# Nanobody design against an Amphi-Trp domain-containing protein

The target is a bacterial Amphi-Trp domain-containing protein, possibly just one domain of it.

Target sequence: MTPERWETIKQSVKKQFKVEEEGAEDLLVETGEGSVKQGEAEFVIFESPLGRLKLQLQKKPKLEEKKFHYSHQQGKGARVEYKFSEDEIVLTFKAYKWDDAQDEWKEMDADKFSNF

Starting nanobody, numbered sequentially along the chain: EVQLVESGGGVVQPGGSLRLSCAASGSTVSDNIMAWYRQAPGKQRELVALIILDLPFNSADSVKGRFTISRVNAKDTVYLQMNSLRPEDTALYYCYMRRYAGGRTGDYWGQGTLVTVSS

Here is the predicted structure of the unmutated complex.
Amino acid sequence: MTPERWETIKQSVKKQFKVEEEGAEDLLVETGEGSVKQGEAEFVIFESPLGRLKLQLQKKPKLEEKKFHYSHQQGKGARVEYKFSEDEIVLTFKAYKWDDAQDEWKEMDADKFSNF
Amino acid sequence: EVQLVESGGGVVQPGGSLRLSCAASGSTVSDNIMAWYRQAPGKQRELVALIILDLPFNSADSVKGRFTISRVNAKDTVYLQMNSLRPEDTALYYCYMRRYAGGRTGDYWGQGTLVTVSS
């Protein structure tokens, strides 16, 4: 997925469907020390013949290194540090359909879009 | 005038495969929404698969992983690959196009192709 292709998709959706919402959002992951921002995403939510769909372009810095840090004071345990690229971004396309029965977004065809 | 012509339907045993084709004339398929719908006797027409530009979607869990929509722009043709067919897949299958041209949208339907999955 390229930024240019994503913009084309967004504009096509806006022309052909009723868009309920579009914007940007933070991608958060829960850790033992709280939520950590993993990256950012752009999204569009619209009504379709398939139901309510959410398309998302995730923008995450490439993970370069996972480090374990050991405390030398008082034999304290290790902590984990993640090192992300400052200038390399991984783009991932995701699609979701709203599941009325469970009141949640369900990812659609996860493996089909992994190489998009 | 936009016309959609389906083909590839027929009778197949459970577990078999079929590939449906939809040939478009009077419009390209590349910049339009293309879809397959099906309608079993006595039931409402339901969406099976949808493609927006190059984004393929499957409509329901019952067809997930079994049906794949694709498009060949050079042929102005859309396909539905149907694998692991079940008797409940028996229906009339319709090609659908939503065309955006000249600031307006239009909906176009084919006449349908019959798929029968018999045990």

All structures and binding outcomes here are computed predictions, not experimental measurements.

## Round 1: S59G + Y100K

The replacements remove a small CDR2 side chain and swap a CDR3 aromatic for a cation. The starting binder has no reliable modelled position, so neither old residue has contacts to describe.

The variant's predicted grip on the target tightens, and it becomes the baseline. A defined complex appears, with binder G59 grazing target L50 and binder K100 hydrogen-bonding to the backbone of target K15. Glycine may ease the fit while lysine adds an anchor, but this round cannot separate them.

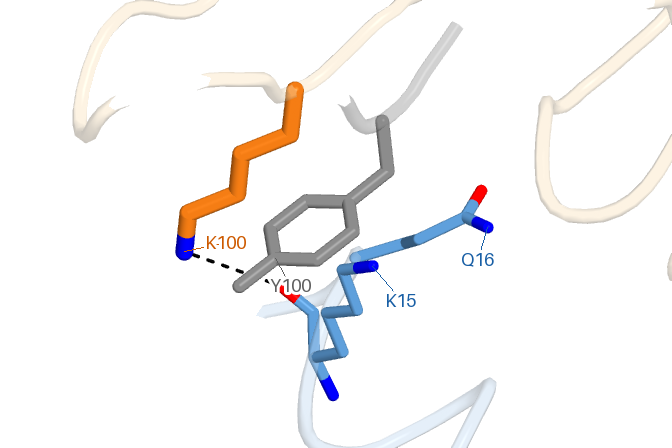
Y100K near target K15 and Q16, with the old side chain gray, the new one orange and target residues blue. Each close-up shows one of several predicted models, with close polar atoms joined by dashes; only those that persist from model to model count as bonds in the text.

## Round 2: D31N + K100L

Binder D31, in CDR1, makes a backbone hydrogen bond to target Q16, and K100 bonds to the backbone of target K15.

The variant is predicted to underperform the baseline and is dropped. N31 only brushes Q16, while L100 packs against it. Binder L55 and F57 gain contacts with target L55 and L53, but binder I33, L47 and I52 lose theirs with target Q16, P49 and F46. Giving up the hydrogen bonds may let the binder shift.

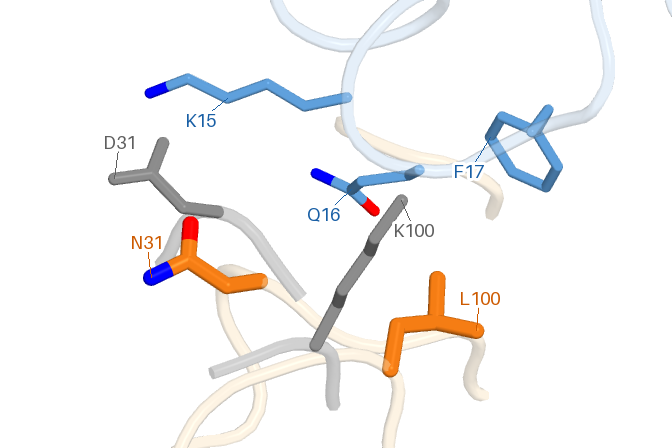
D31N + K100L with target K15, Q16 and F17.

## Round 3: L55Y

Binder L55, in CDR2, sits against the hydrophobic target residues I9, F93 and F116.

Against the baseline, L55Y likely loses on binding by a wide margin and is discarded. No dependable complex emerges. Tyrosine is probably too bulky or too polar for the space leucine fills.

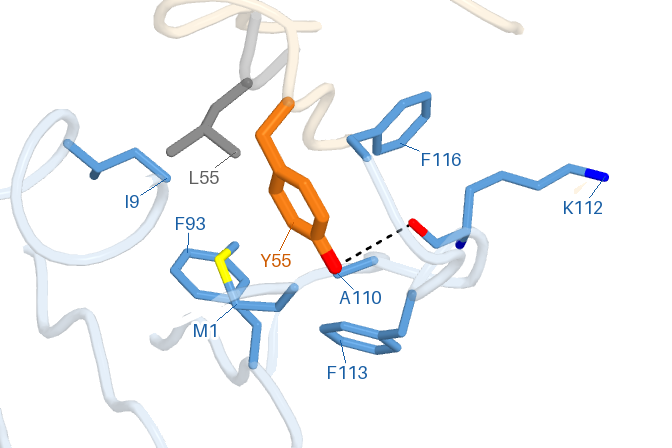
L55Y among target I9, F93, F113 and F116.

## Round 4: L53N

Binder L53, in CDR2, lies against T8, I9 and S12 on a target helix.

The modelled grip tightens, and L53N joins the baseline. N53 keeps the I9 contact and hydrogen-bonds to S12, suggesting that an amide suits this partly polar surface. Elsewhere, binder D31 and K64 gain salt bridges to target K15 and D109, and the backbone of binder P56 bonds to target K112.

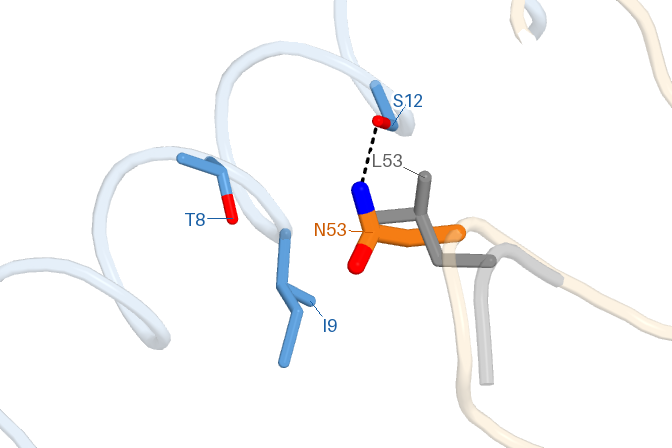
L53N beside target T8, I9 and S12.

## Round 5: L55F + F57L

These CDR2 residues exchange side chains. Binder L55 touches target I9, F93 and F116, while binder F57 rests on target L50, M108 and F113.

Predicted binding falls far below the baseline, which stands. The variant has no credible placement. Both positions remain hydrophobic, so shape probably matters, though either replacement could be responsible.

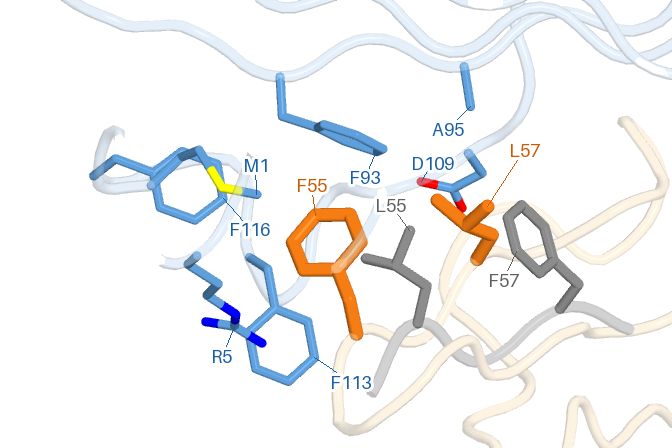
L55F + F57L near target F93, A95, F113 and F116.

## Round 6: S30L + I33Q + G59S

In CDR1, S30 has no steady contact, while I33 packs against target Q16 and F17 and makes a backbone hydrogen bond to Q16. Binder G59 skims target L50.

The combination likely loses heavily on binding and is set aside. Without a trustworthy complex, the contacts cannot identify the cause, although restoring S59 undoes part of round 1.

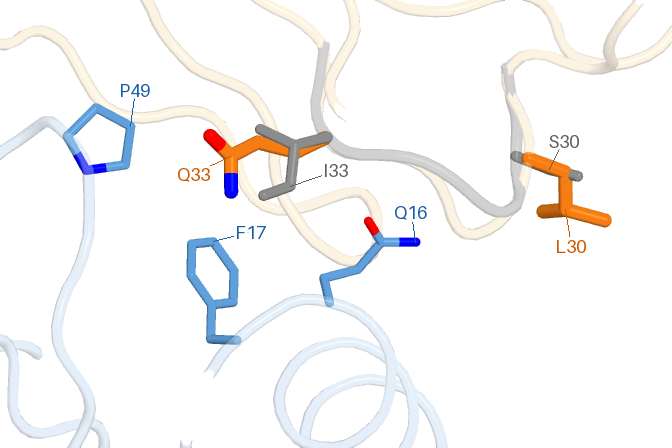
S30L + I33Q overlaid on the earlier pose, with target Q16, F17 and P49.

## Round 7: D31E

Binder D31 has a salt bridge to target K15 and a backbone hydrogen bond to target Q16. Glutamate lengthens the side chain and keeps its charge.

The predicted grip neither tightens nor loosens, so the baseline keeps D31. E31 retains the backbone bond but not the salt bridge, which suggests that the bridge contributes little in this setting.

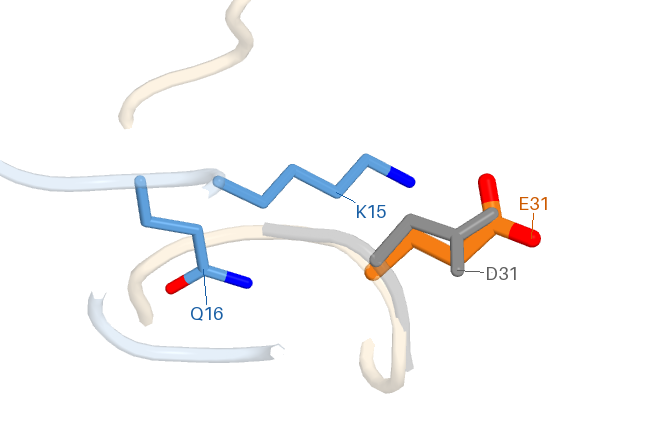
D31E next to target K15 and Q16.

## Round 8: D31Y

The same aspartate, paired with target K15 and bonded to Q16, becomes a neutral aromatic.

This binder is expected to underperform the baseline and is not kept. Y31 holds the Q16 bond but lacks the salt bridge, and binder I33 and P56 lose their backbone bonds to target Q16 and K112. Since E31 loses the bridge without penalty, the ring's wider disturbance is the likelier explanation.

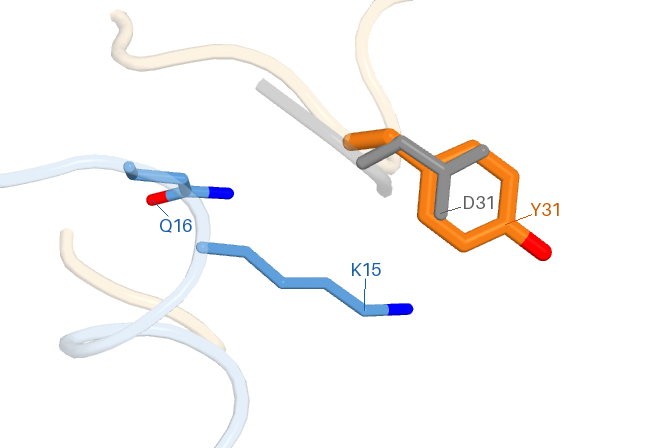
D31Y next to target K15 and Q16.

## Round 9: N32Y + F57Y

Binder N32, in CDR1, lightly touches target Q16, and F57 packs against target L50, M108 and F113.

The pair likely loses badly on binding, leaving the baseline unchanged. The binder no longer settles into a clear position. A hydroxyl at 57 may be costly among nonpolar neighbours, or the ring at 32 may crowd CDR1.

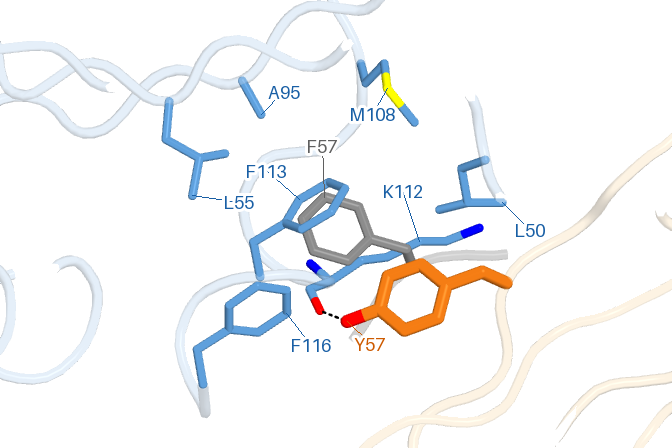
F57Y surrounded by target L50, M108 and F113.

## Round 10: T28S + D31E + I33Q

All three replacements lie in CDR1. T28 has no lasting contact, D31 engages target K15 and Q16, and I33 packs against target Q16 and F17, with a backbone bond to Q16.

The computed grip tightens, and all three enter the baseline. S28 stays clear of the target. E31 packs against K15 and forms a salt bridge with it, while Q33 bonds to the Q16 backbone and rests on F17 and P49. Binder S30 gains a backbone bond to Q16, and binder L55 reaches target F113.

Glutamine plausibly suits a spot where exposed backbone borders hydrophobic side chains. D31E alone is neutral in round 7, so the gain seems to need at least one of its companions.

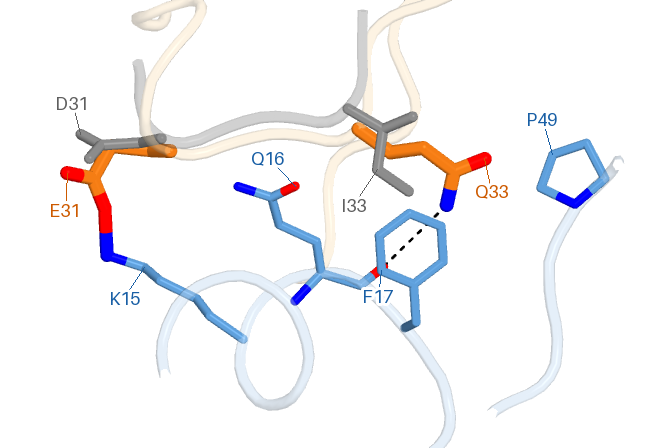
D31E + I33Q with target K15, Q16, F17 and P49.

## Round 11: G59S

Binder G59 makes only glancing contact with target L50, and the replacement restores the starting serine.

The variant is predicted to perform far worse than the baseline and is rejected. It has no reliable placement, which so slight a contact does not explain. Glycine may provide clearance or a backbone shape that serine cannot. S59 could therefore also account for round 6, whose I33Q is now part of the baseline.

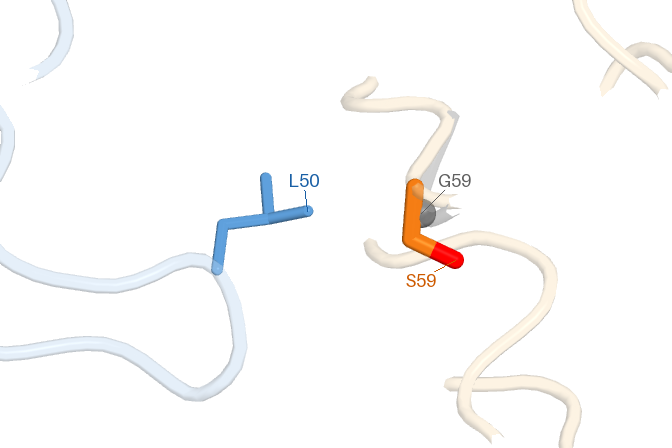
G59S overlaid on the earlier pose, beside target L50.

## Round 12: E31D + L50N + F57N

Binder E31 pairs with target K15. In CDR2, binder L50 packs against target F17, P49 and L50, and F57 against target L50, M108 and F113.

This set likely loses by a large margin on binding, and the baseline holds. No convincing complex forms. D31 works in earlier baselines, so the polar amides facing hydrophobic surface are the stronger suspects.

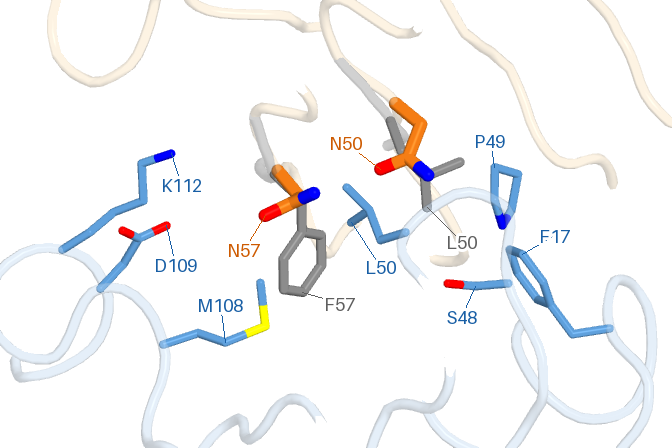
L50N + F57N overlaid on the earlier pose, near target F17, P49, L50 and M108.

## Round 13: L50G + I52F + F57Y

Binder L50 covers target F17, P49 and L50. Its CDR2 neighbour I52 touches target F17 and F46, and F57 meets target L50, M108 and F113.

The predicted grip loosens sharply, and nothing is carried forward. The binder's position becomes uncertain. A cavity at 50, crowding at 52 or a buried hydroxyl at 57 could each contribute.

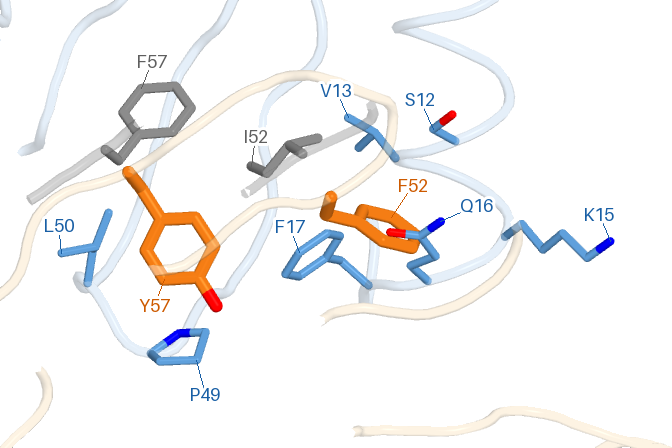
I52F + F57Y overlaid on the earlier pose, with target Q16, F17, P49 and L50.

## Round 14: L55V + P56T + N58P

Binder L55 packs against target I9, F93, F113 and F116. Further along CDR2, the P56 backbone bonds to target K112, and N58 brushes target L50 and K112.

The variant underperforms the baseline in the prediction and is dropped. V55 keeps its other partners but loses F116, T56 only grazes K112, and P58 packs against K112. Binder F57 gains contact with target L55. The new packing apparently cannot offset valine's shorter reach and the lost hydrogen bond, and moving the proline may also reshape the loop.

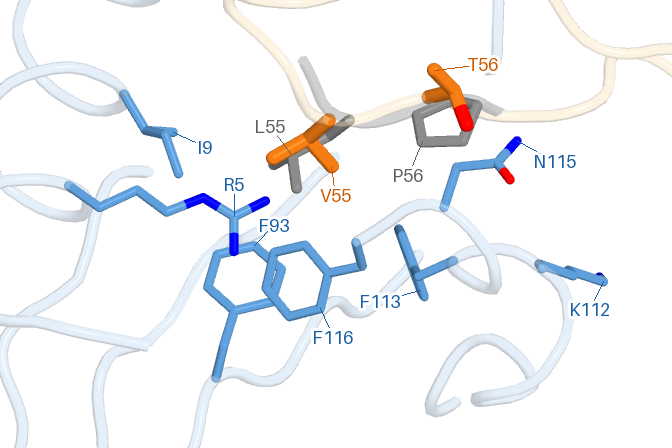
L55V + P56T near target I9, F93, K112, F113 and F116.

## Round 15: L50M + L55Y + K100Y

Binder L50 contacts target F17, P49 and L50, and binder L55 contacts target I9, F93, F113 and F116. K100 now only skims target K15 and F17.

The trio likely loses heavily on binding and is discarded. No well-defined complex results. L55Y does this by itself in round 3, so little can be inferred about the other replacements.

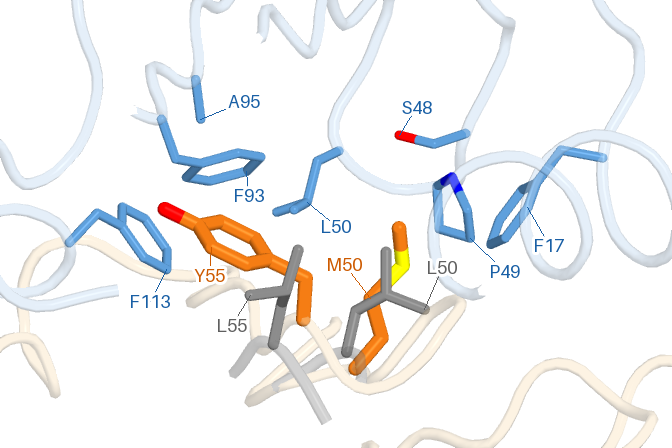
L50M + L55Y overlaid on the earlier pose, with target F17, P49, L50, F93 and F113.

## Round 16: E31D + Q33Y + G59S

Binder E31 pairs with target K15, Q33 bonds to the target Q16 backbone and packs against F17 and P49, and G59 grazes target L50.

The modelled grip loosens greatly, so the baseline stays. The variant cannot be placed with confidence. G59S alone is enough for that in round 11, which leaves the effect of the CDR1 replacements unresolved.

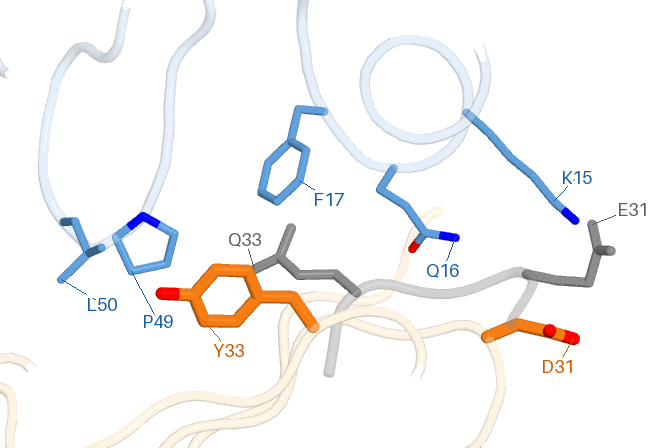
E31D + Q33Y near target K15, Q16, F17 and P49.

## Round 17: N32T + Q33L + F57Y

Binder N32 brushes target Q16, while Q33 bonds to that residue's backbone and touches target F17 and P49. F57 lies on target L50, M108 and F113.

Predicted binding is far poorer than the baseline's, and the variant is set aside. It lacks a dependable position. Leucine cannot make glutamine's side-chain hydrogen bond, but the earlier I33 is tolerated. Suspicion falls more on F57Y, shared with rounds 9 and 13, though never tested alone.

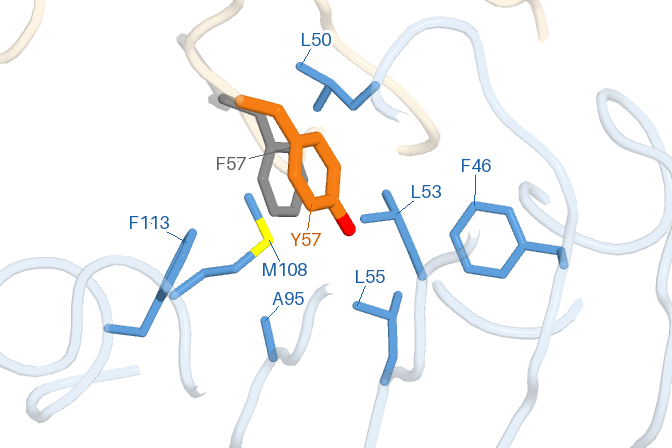
F57Y overlaid on the earlier pose, among target L50, L53, L55, M108 and F113.

## Round 18: I52T

Binder I52 packs against the aromatic target residues F17 and F46.

I52T likely loses by a wide margin on binding and is not adopted. No reliable complex remains. Threonine keeps the branched shape but is smaller and polar, so it probably covers those rings poorly.

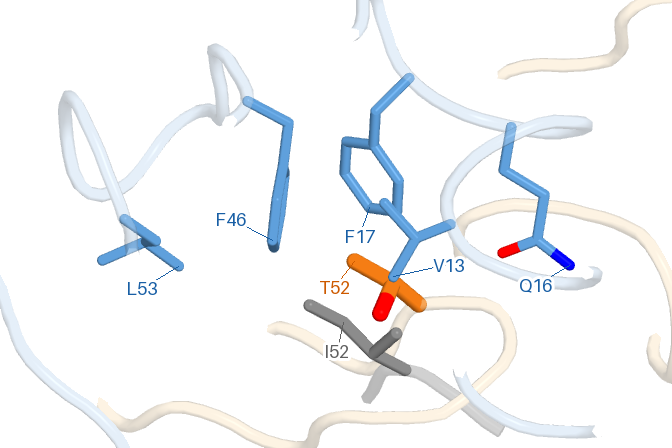
I52T overlaid on the earlier pose, near target V13, F17, F46 and L53.

## Final design and target preferences

The best design is the round 10 baseline, carrying T28S + D31E + I33Q + L53N + S59G + Y100K. It is predicted to bind far better than the start, with a confidently modelled interface.

Final sequence: EVQLVESGGGVVQPGGSLRLSCAASGSSVSENQMAWYRQAPGKQRELVALIINDLPFNGADSVKGRFTISRVNAKDTVYLQMNSLRPEDTALYYCYMRRKAGGRTGDYWGQGTLVTVSS

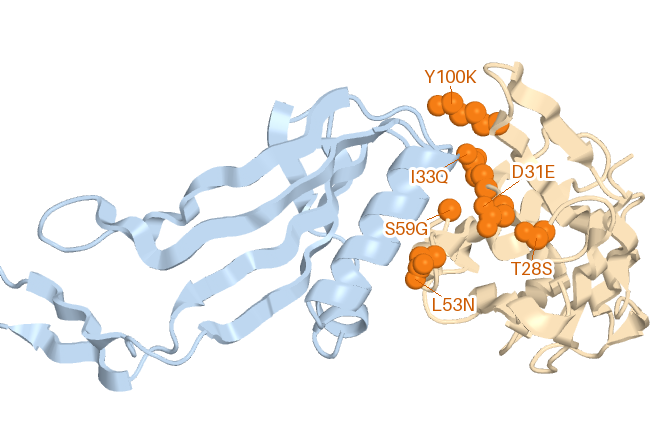
The whole final complex, with the target pale blue, the binder pale orange and side chains that differ from the start as orange spheres.

The predictions favor a closely fitted hydrophobic core built mainly from CDR2. Binder L50 and framework L47 cover target P49 and L50, and binder I52 meets target F17 and F46. Binder L55 fits against target I9, F93, F113 and F116, and binder F57 against target L50, M108 and F113. Single replacements support keeping L55, I52 and the tiny G59, while the case for binder L50 and F57 rests on contacts and combined replacements.

Around that core, they favor polar partners: binder N53 for target S12, an acidic residue at 31 for target K15, and Q33 and the S30 backbone for target Q16. Binder D54 and framework K64 form salt bridges with target R5 and D109, and the P56 backbone bonds to target K112.

The predictions argue against tyrosine at binder 31 or 55, threonine at 52 and serine at 59, and more tentatively against resizing or adding polarity to the other core side chains.